A lysine on one of the target's helices stands out at this site, because it forms a salt bridge with an aspartate in the starting binder's CDR3. The target is a cytidine deaminase from Clostridia, possibly just one domain of it, and the binder is a nanobody. All structures and binding effects here come from computer models of the interface, with nothing measured.

Target: MQFPVEKLINTARASRERAYAPYSGFRVGAAILTSEGRLYTGCNIENASYGLTVCAERVALFKAVSNGERQFAALVVISDSEDYCTPCGACRQVLAEFGSEIKVYMCNHRGEYIVKTLAELLPLSFKLKGGEAGKIEDSPRPNPVRVVEPVDR

Starting nanobody: QVQLQESGGGLVQAGGSLRLSCAASGRTSSLNQMGWFRQAPGKEREFVATVHKLIGSTVYADFVKGRFTLSRDNAKNMVYLQMNSLKPEDTAVYYCGAGNSLDMNYRPEDFDYWGQGTQVTVSS

The predicted pose of the binder on its target:
Amino acid sequence: MQFPVEKLINTARASRERAYAPYSGFRVGAAILTSEGRLYTGCNIENASYGLTVCAERVALFKAVSNGERQFAALVVISDSEDYCTPCGACRQVLAEFGSEIKVYMCNHRGEYIVKTLAELLPLSFKLKGGEAGKIEDSPRPNPVRVVEPVDR
Amino acid sequence: QVQLQESGGGLVQAGGSLRLSCAASGRTSSLNQMGWFRQAPGKEREFVATVHKLIGSTVYADFVKGRFTLSRDNAKNMVYLQMNSLKPEDTAVYYCGAGNSLDMNYRPEDFDYWGQGTQVTVSS
């Protein structure tokens, strides 16, 4: 992981503050880190028809995929709750399309976390015959970057 | 609401150094990123370096290869790009960018505010 997990949690928490949750008041933030060190954020976007609500982790993932990303190292999810924020079954399946080795950091509101791989969260995930998650090359990728420690003083 | 002003560009021989400065003014407390992009004639604006407020790490485009160093002075709302070992292919207009986006995908779309640019010309 190119960033300390605490910094990813802070970014997910900042994204949580942008949530559109007028019906439940329950805010969730997410940050997904690509294998090449790019970061995409999401927050939940509620709809009056709750089945149309989009979870924070899917917003982050869809944004990343729409930007040409295919390989992910980590996902952080954080809510307002004292309980650890876990992705629902649908979100686990959506994430599993892109790899079983993704580390999922499930945080409470204080930033304490449980970490599991996606394979641990969704064993024997549904796949179509011949599925090759992360192997399809179809879009330009962002330029590679290198992360270094902060230099501010 | 946020204004950015670059300075420090100029003409330099290959192997030389320049230090670019970017001053931010206005409502800077909402900014999550500040950094540098560049645009050579006939090319699209490309990422050079950025620092993210919440992550704190500096991130550099791969072509930098340790030649440039991004630093900041939070008290003065200043960001600096120290450019060493300059090459003719570094010739470009360098833009300071800043934005409210929490994403780090290193694209101009993450940056809401731009300076006017400062020319860097590296002679062979």
């Amino acid at each position: 992981m190119q960033f300390p997990v605490e910094k990813l949690i802070n970014t997910a928490r900042a994204s949580r503050e942008r949530a559109y949750a007028p019906y439940s008041g329950f805010r969730v933030g997410a940050a997904i880190l690509t294998s090449e060190g790019r970061l995409y954020t999401g927050c939940n976007i509620e709809n009056a028809s709750y089945g149309l609500t989009v979870c924070a982790e899917r917003v982050a993932l869809f944004k990343a995929v729409s930007n040409g990303e295919r390989q992910f190292a980590a996902l952080v999810v954080i809510s307002d709750s004292e309980d650890y924020c876990t992705p629902c079954g649908a979100c686990r399946q959506v994430l599993a399309e892109f790899g079983s080795e993704i580390k999922v950091y499930m945080c409470n509101h204080r930033g304490e976390y449980i970490v599991k791989t996606l394979a641990e969260l969704l064993p024997l995930s549904f796949k179509l015959k011949g599925g090759e998650a992360g192997k399809i090359e179809d879009s330009p990728r962002p330029n590679p970057v290198r992360v270094v420690e902060p230099v501010d003083r | 609401q946020v204004q950015l002003q670059e300075s420090g560009g100029g003409l330099v021989q290959a192997g030389g150094s320049l230090r670019l400065s970017c001053a931010a003014s206005g409502r800077t407390s909402s900014l999550n990123q500040m950094g540098w992009f560049r645009q050579a004639p006939g090319k699209e604006r490309e990422f050079v370096a950025t620092v993210h407020k919440l992550i704190g790490s500096t991130v550099y485009a791969d072509f930098v290869k340790g030649r440039f160093t991004l630093s900041r002075d939070n008290a003065k709302n200043m960001v600096y790009l120290q450019m060493n070992s300059l090459k003719p292919e570094d010739t470009a207009v360098y833009y300071c960018g800043a934005g409210n986006s929490l994403d780090m995908n290193y694209r101009p779309e993450d940056f809401d505010y731009w300076g006017q640019g400062t020319q860097v010309t590296v002679s062979s």

Numbering is sequential along each chain, with no antibody scheme, and every replacement is in the nanobody.

Round 1 makes G99D and N100R in CDR3, and the variant is predicted to be a far worse binder than the start. Gly99 has no stable contact, while Asn100 makes a backbone hydrogen bond to the target's Arg18. The variant has no reliable placement, so neither new charge can be singled out.

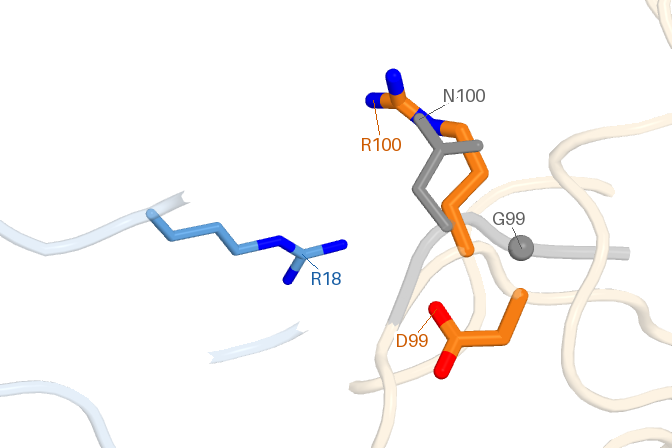
N100R and G99D near target Arg18, with old side chains gray, new ones orange and target residues blue. Here and below, any dashes link polar atoms that lie close in one sampled model; the description keeps to bonds found in a majority of the models.

Round 2 tries I55F and S57T in CDR2 with Y106W in CDR3, and predicted affinity stays about the same. Ile55 packs against target Phe3 and Lys7, whereas the larger Phe55 reaches Pro4, Lys7, Leu8, Leu33 and Leu39. Thr57 loses serine's faint contacts, and Trp106 lacks tyrosine's hydrogen bond to the target's Gly37 backbone. The nanobody shifts, gaining a hydrogen bond to target Tyr40 but losing one to Val148 and its packing on Val145. Gains and losses seem to cancel, and the start is kept.

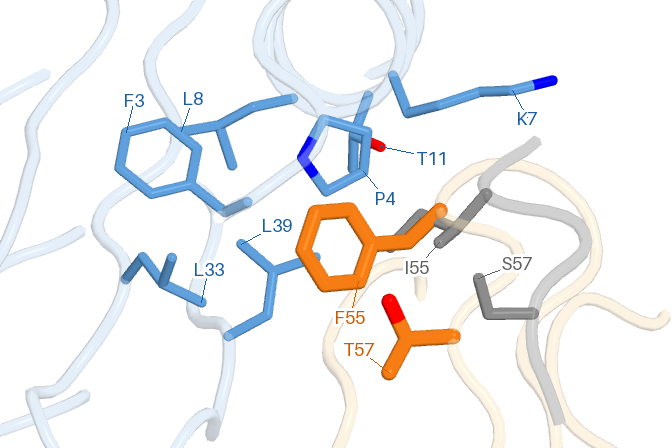
I55F and S57T with target Phe3, Pro4, Lys7, Leu8, Leu33 and Leu39.

When round 3 models N32Y in CDR1 with L102F and Y106T in CDR3, the complex is greatly destabilized. Asn32 only grazes target Arg18, but Leu102 nestles against Ala14, Ser15, Arg18 and Thr41. A phenylalanine may not fit there, and Thr106 lacks tyrosine's reach toward target Arg38. With no trustworthy pose, these remain guesses.

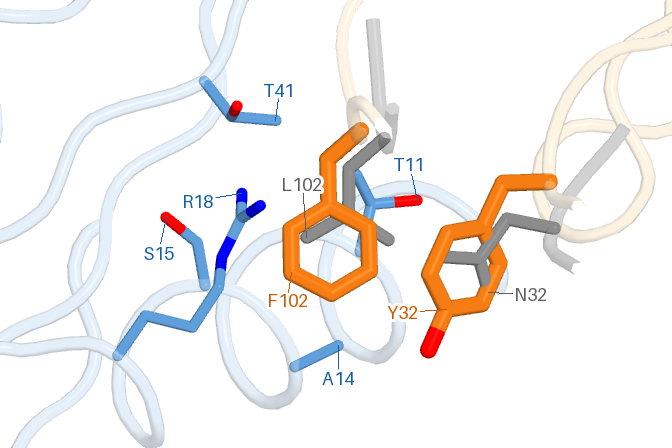
L102F and N32Y with target Ala14, Ser15, Arg18 and Thr41.

Round 4 pairs I55L with G56S, giving a much poorer predicted binder than the start. Ile55 rests on target Phe3 and Lys7, and Gly56 brushes Pro150. The variant cannot be placed with confidence, and those contacts don't explain why such modest replacements cost so much.

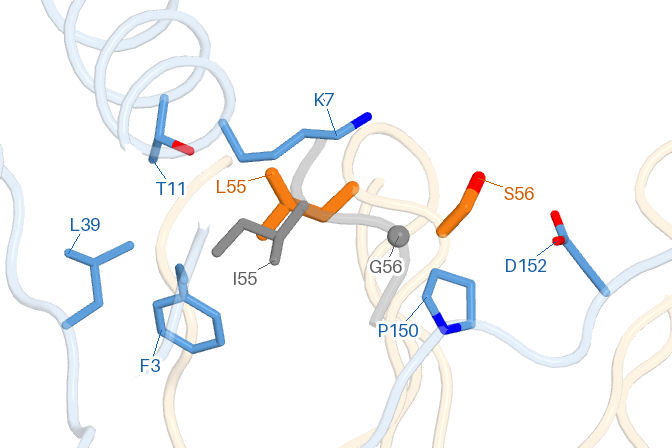
I55L and G56S laid onto the earlier pose, near target Phe3, Lys7 and Pro150.

In round 5, with V59A, L102V and N105Y, predicted affinity drops sharply. Val59 covers target Val145, Leu102 lies against the Ala14 helix, and Asn105 leans on Tyr40. Shortening two hydrophobic side chains could leave gaps, but the new pose is too uncertain to tell.

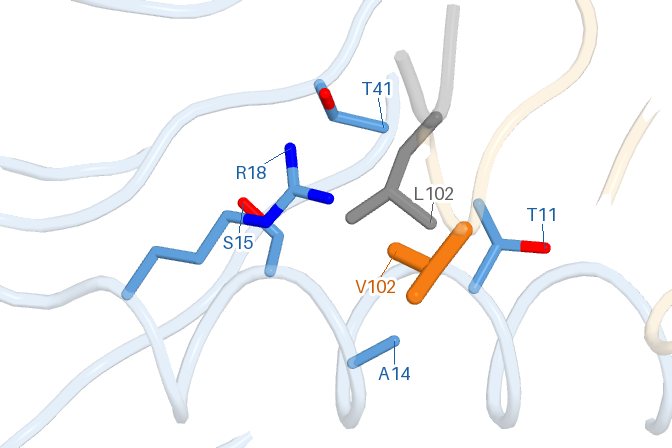
L102V laid onto the earlier pose, with target Ala14, Ser15, Arg18 and Thr41.

Round 6 brings V59S, S101D and R107D, and the modeled complex is strongly destabilized, with no dependable pose. Val59 again gives up the side chain that covers target Val145, while Ser101 has only a glancing contact with Arg18. Arg107 hydrogen-bonds to target Asn67, which a short, oppositely charged aspartate may be unable to reach.

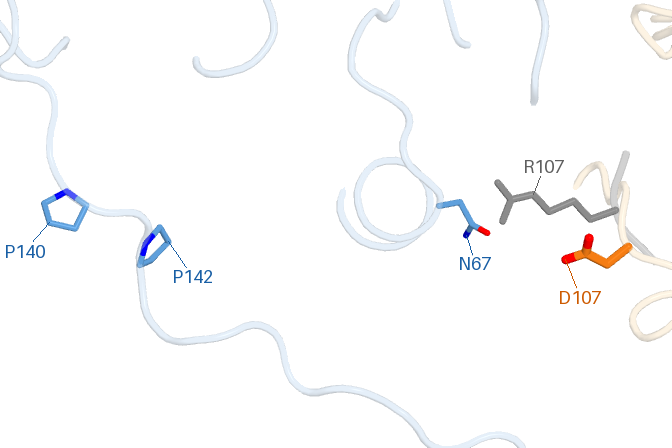
R107D with target Asn67, Pro140 and Pro142.

Round 7 combines S57L, T58L and D103G, and the variant is expected to bind far less well than the start. Ser57 skims the target's tail, where Thr58 pairs backbones with Val148. Asp103 supplies the salt bridge to target Lys63 and hydrogen bonds to Thr41. Glycine removes that carboxylate, a plausible cause, though it is not tested alone and no clear pose emerges.

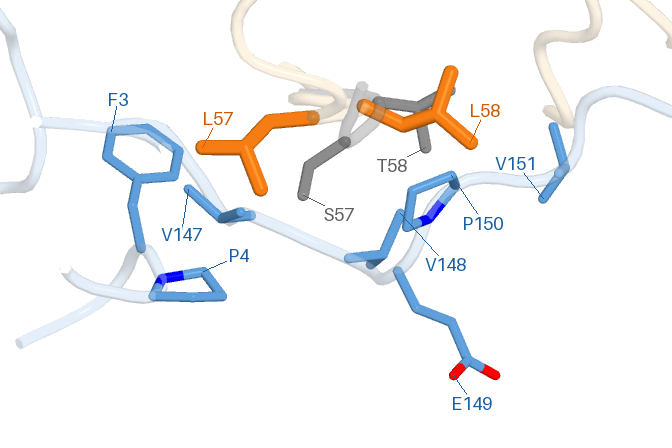
S57L and T58L laid onto the earlier pose, along target Val147 to Val151.

With L54I, I55L and N100R in round 8, predicted affinity goes up. Leu54 hardly meets the target, whereas Ile54 packs on its Asn10 and Thr11. Leu55 keeps target Phe3 and Lys7 and adds Leu39, so the reshaped hydrophobic pair probably fits more closely. Arg100 retains the backbone hydrogen bond to target Arg18, while Arg107 loses its packing on Asn67. All three replacements carry forward, showing that I55L and N100R are tolerable despite rounds 4 and 1.

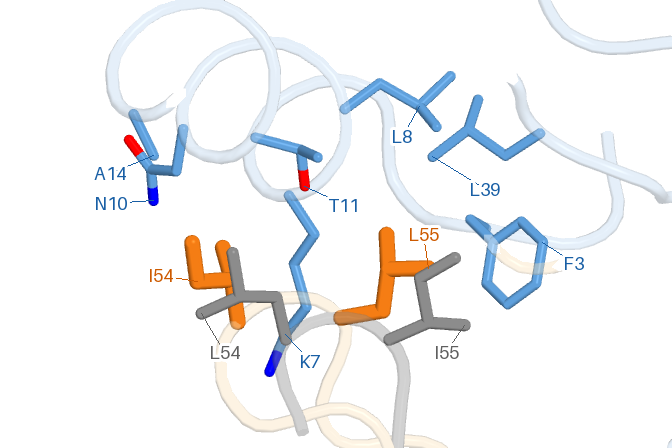
I55L and L54I with target Phe3, Lys7, Asn10, Thr11 and Leu39.

When round 9 models Q33R, S57V and S101N, the complex is destabilized relative to the best design so far. Position 33 makes no steady contact either way. Ser57 now sits on target Phe3, and Val57 adds Pro150. Asn101 grazes target Lys63 as well as Arg18, and Met104 gains packing on Leu39. These contacts don't account for the decline.

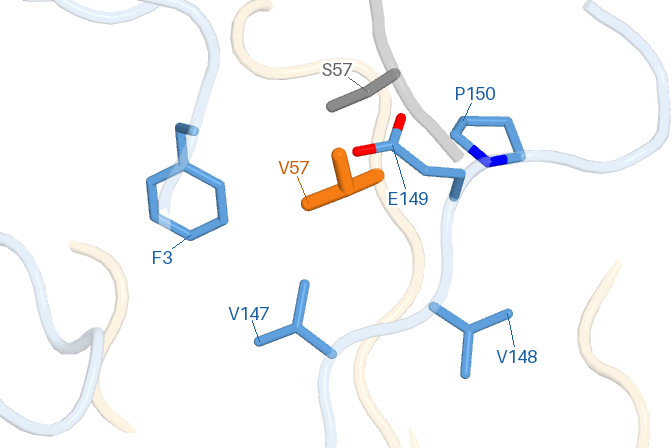
S57V with target Phe3 and Val147 to Pro150.

Round 10 makes N32S and Y106L, yielding a worse predicted binder than the best design so far. Position 32 brushes target Arg18 before and after. Tyr106 packs on target Arg38, but Leu106 finds no stable partner, and the nanobody shifts despite a new backbone hydrogen bond from Leu55 to target Lys7. Since tryptophan keeps the Arg38 contact in round 2, a flat aromatic ring probably suits this spot.

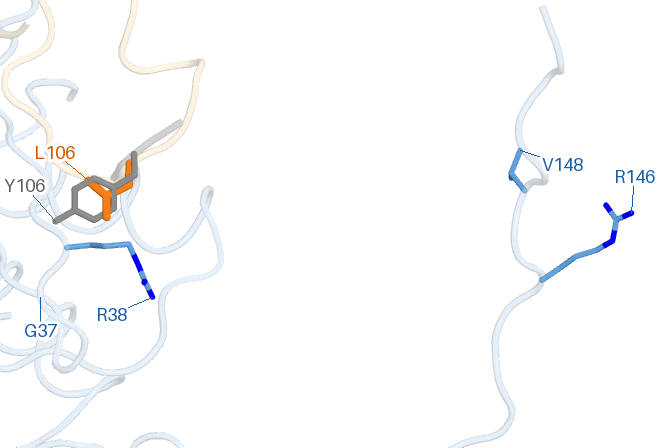
Y106L with target Gly37, Arg38, Arg146 and Val148.

For G56S and D112N in round 11, predicted affinity is essentially unchanged. Ser56 just reaches target Lys7, where glycine has no steady contact, and position 112 in CDR3 stays off the interface. Neither is kept.

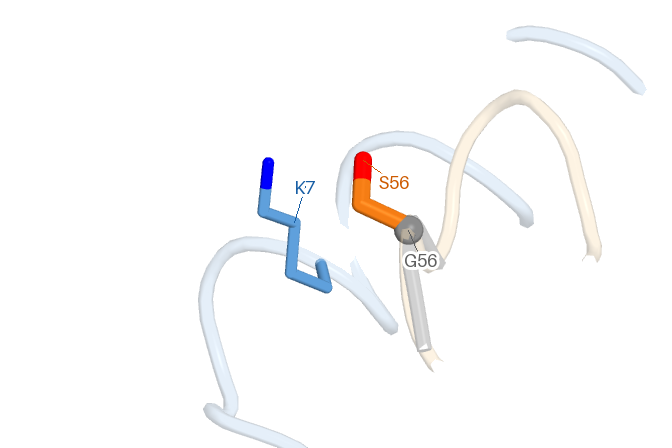
G56S beside target Lys7.

In round 12, K53R, G56S and F111Y destabilize the modeled complex. Positions 53 and 111 have no lasting contact before or after. Ser56 gains a hydrogen bond to target Lys7, but Asn105 loses its packing on Tyr40, which may outweigh it. The round 8 design stays.

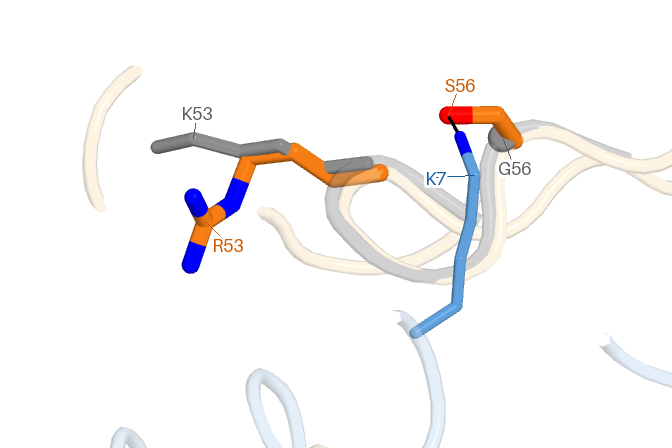
G56S and K53R near target Lys7.

Round 13 tries H52Y and S57V in CDR2, and the variant is predicted to bind better than the best design so far. His52 brushes target Thr11, while Tyr52 has no steady contact. Val57, like serine, packs on target Phe3, and a nonpolar side chain may suit that ring better, though round 9 shows it guarantees nothing. Leu55 trades its Phe3 contact for a backbone hydrogen bond to target Lys7. Both replacements carry forward.

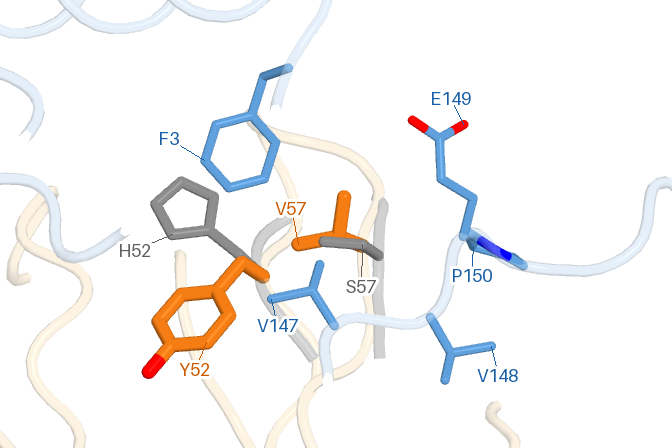
S57V and H52Y near target Phe3 and Val147 to Pro150, with the old binder laid onto the new pose.

With Y52S, K53R and G56S in round 14, predicted affinity rises. Positions 52 and 53 stay out of steady contact. Gly56 only skims target Lys7 and Pro150, whereas Ser56 forms a backbone hydrogen bond with Lys7. Leu55 regains target Phe3, and Val51 and Thr58 gain packing on Pro150 and Val148, although Ile54 loses Asn10. All three are kept. K53R and G56S also appear in round 12, so the surrounding sequence seems to matter.

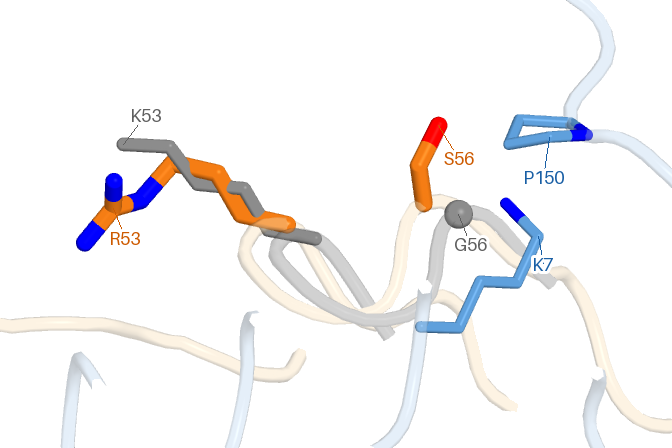
G56S and K53R with target Lys7 and Pro150.

When round 15 models T58N and L102A, the complex is severely destabilized and has no convincing pose. Thr58 both pairs with and packs on target Val148, and asparagine lacks its strand-favoring branched shape. Alanine removes most of the side chain that Leu102 sets against target Ala14, Ser15, Arg18 and Thr41. Either could be responsible.

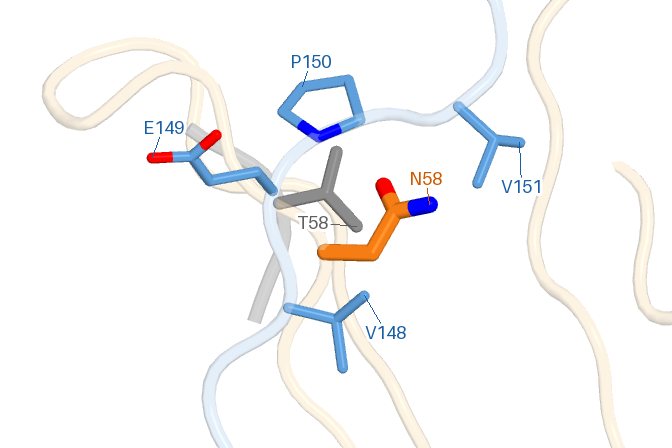
T58N with target Val148 to Val151.

Round 16 makes L55R and N105S, giving a far weaker predicted binder than the best design so far. Leu55 sits among target Phe3, Lys7 and Leu39, where arginine would put a positive charge on a greasy patch beside a lysine. Serine also shortens Asn105, which rests on target Tyr40. The pose is unresolved, so the blame can't be divided.

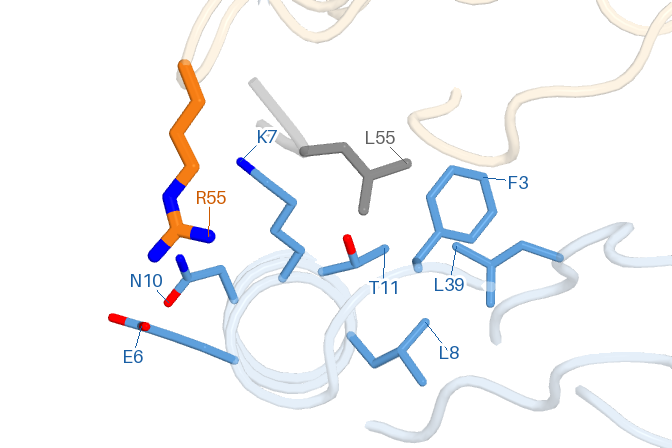
L55R laid onto the earlier pose, with target Phe3, Lys7 and Leu39.

The overall best is the round 14 design, predicted to bind far better than the start, with a confidently modeled interface. It carries H52S, K53R, L54I, I55L, G56S, S57V and N100R.

Final nanobody: QVQLQESGGGLVQAGGSLRLSCAASGRTSSLNQMGWFRQAPGKEREFVATVSRILSVTVYADFVKGRFTLSRDNAKNMVYLQMNSLKPEDTAVYYCGAGRSLDMNYRPEDFDYWGQGTQVTVSS

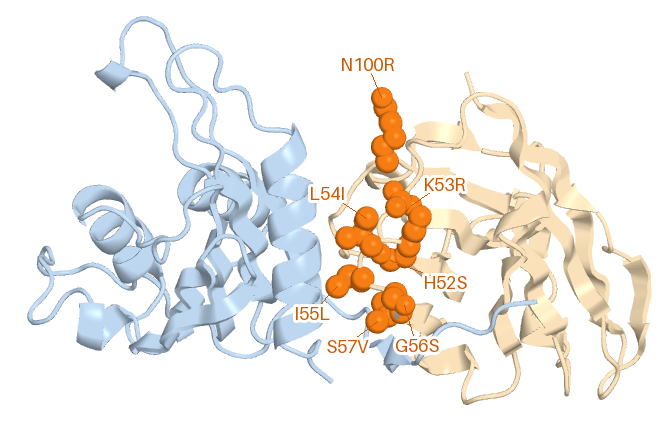
The whole final complex, with the target pale blue, the nanobody pale orange and side chains that differ from the start as orange spheres.

The predictions favor a CDR2 with aliphatic side chains at 54, 55 and 57, covering target Ala14, Phe3, Lys7 and Leu39, and a serine at 56 near Lys7. The nanobody's Thr58, Tyr60 and Asp62 pair backbones with target Val148, Arg146 and Pro144, while Val59 covers Val145. Framework Arg72 holds the end of that tail, with a salt bridge to target Asp152.

In CDR3 they favor keeping Leu102 against the target's Ala14 helix, the acidic Asp103 for Lys63 and Thr41, Met104 on Phe3 and Leu39, Asn105 on Tyr40, an aromatic at 106 for Arg38, and Arg107 for Asn67. They argue against resizing Leu102, stripping Asp103, shrinking Val59, replacing Thr58, or putting a charge at 55 or an acid at 107. Each of those is tested only alongside other replacements, so the warnings are provisional.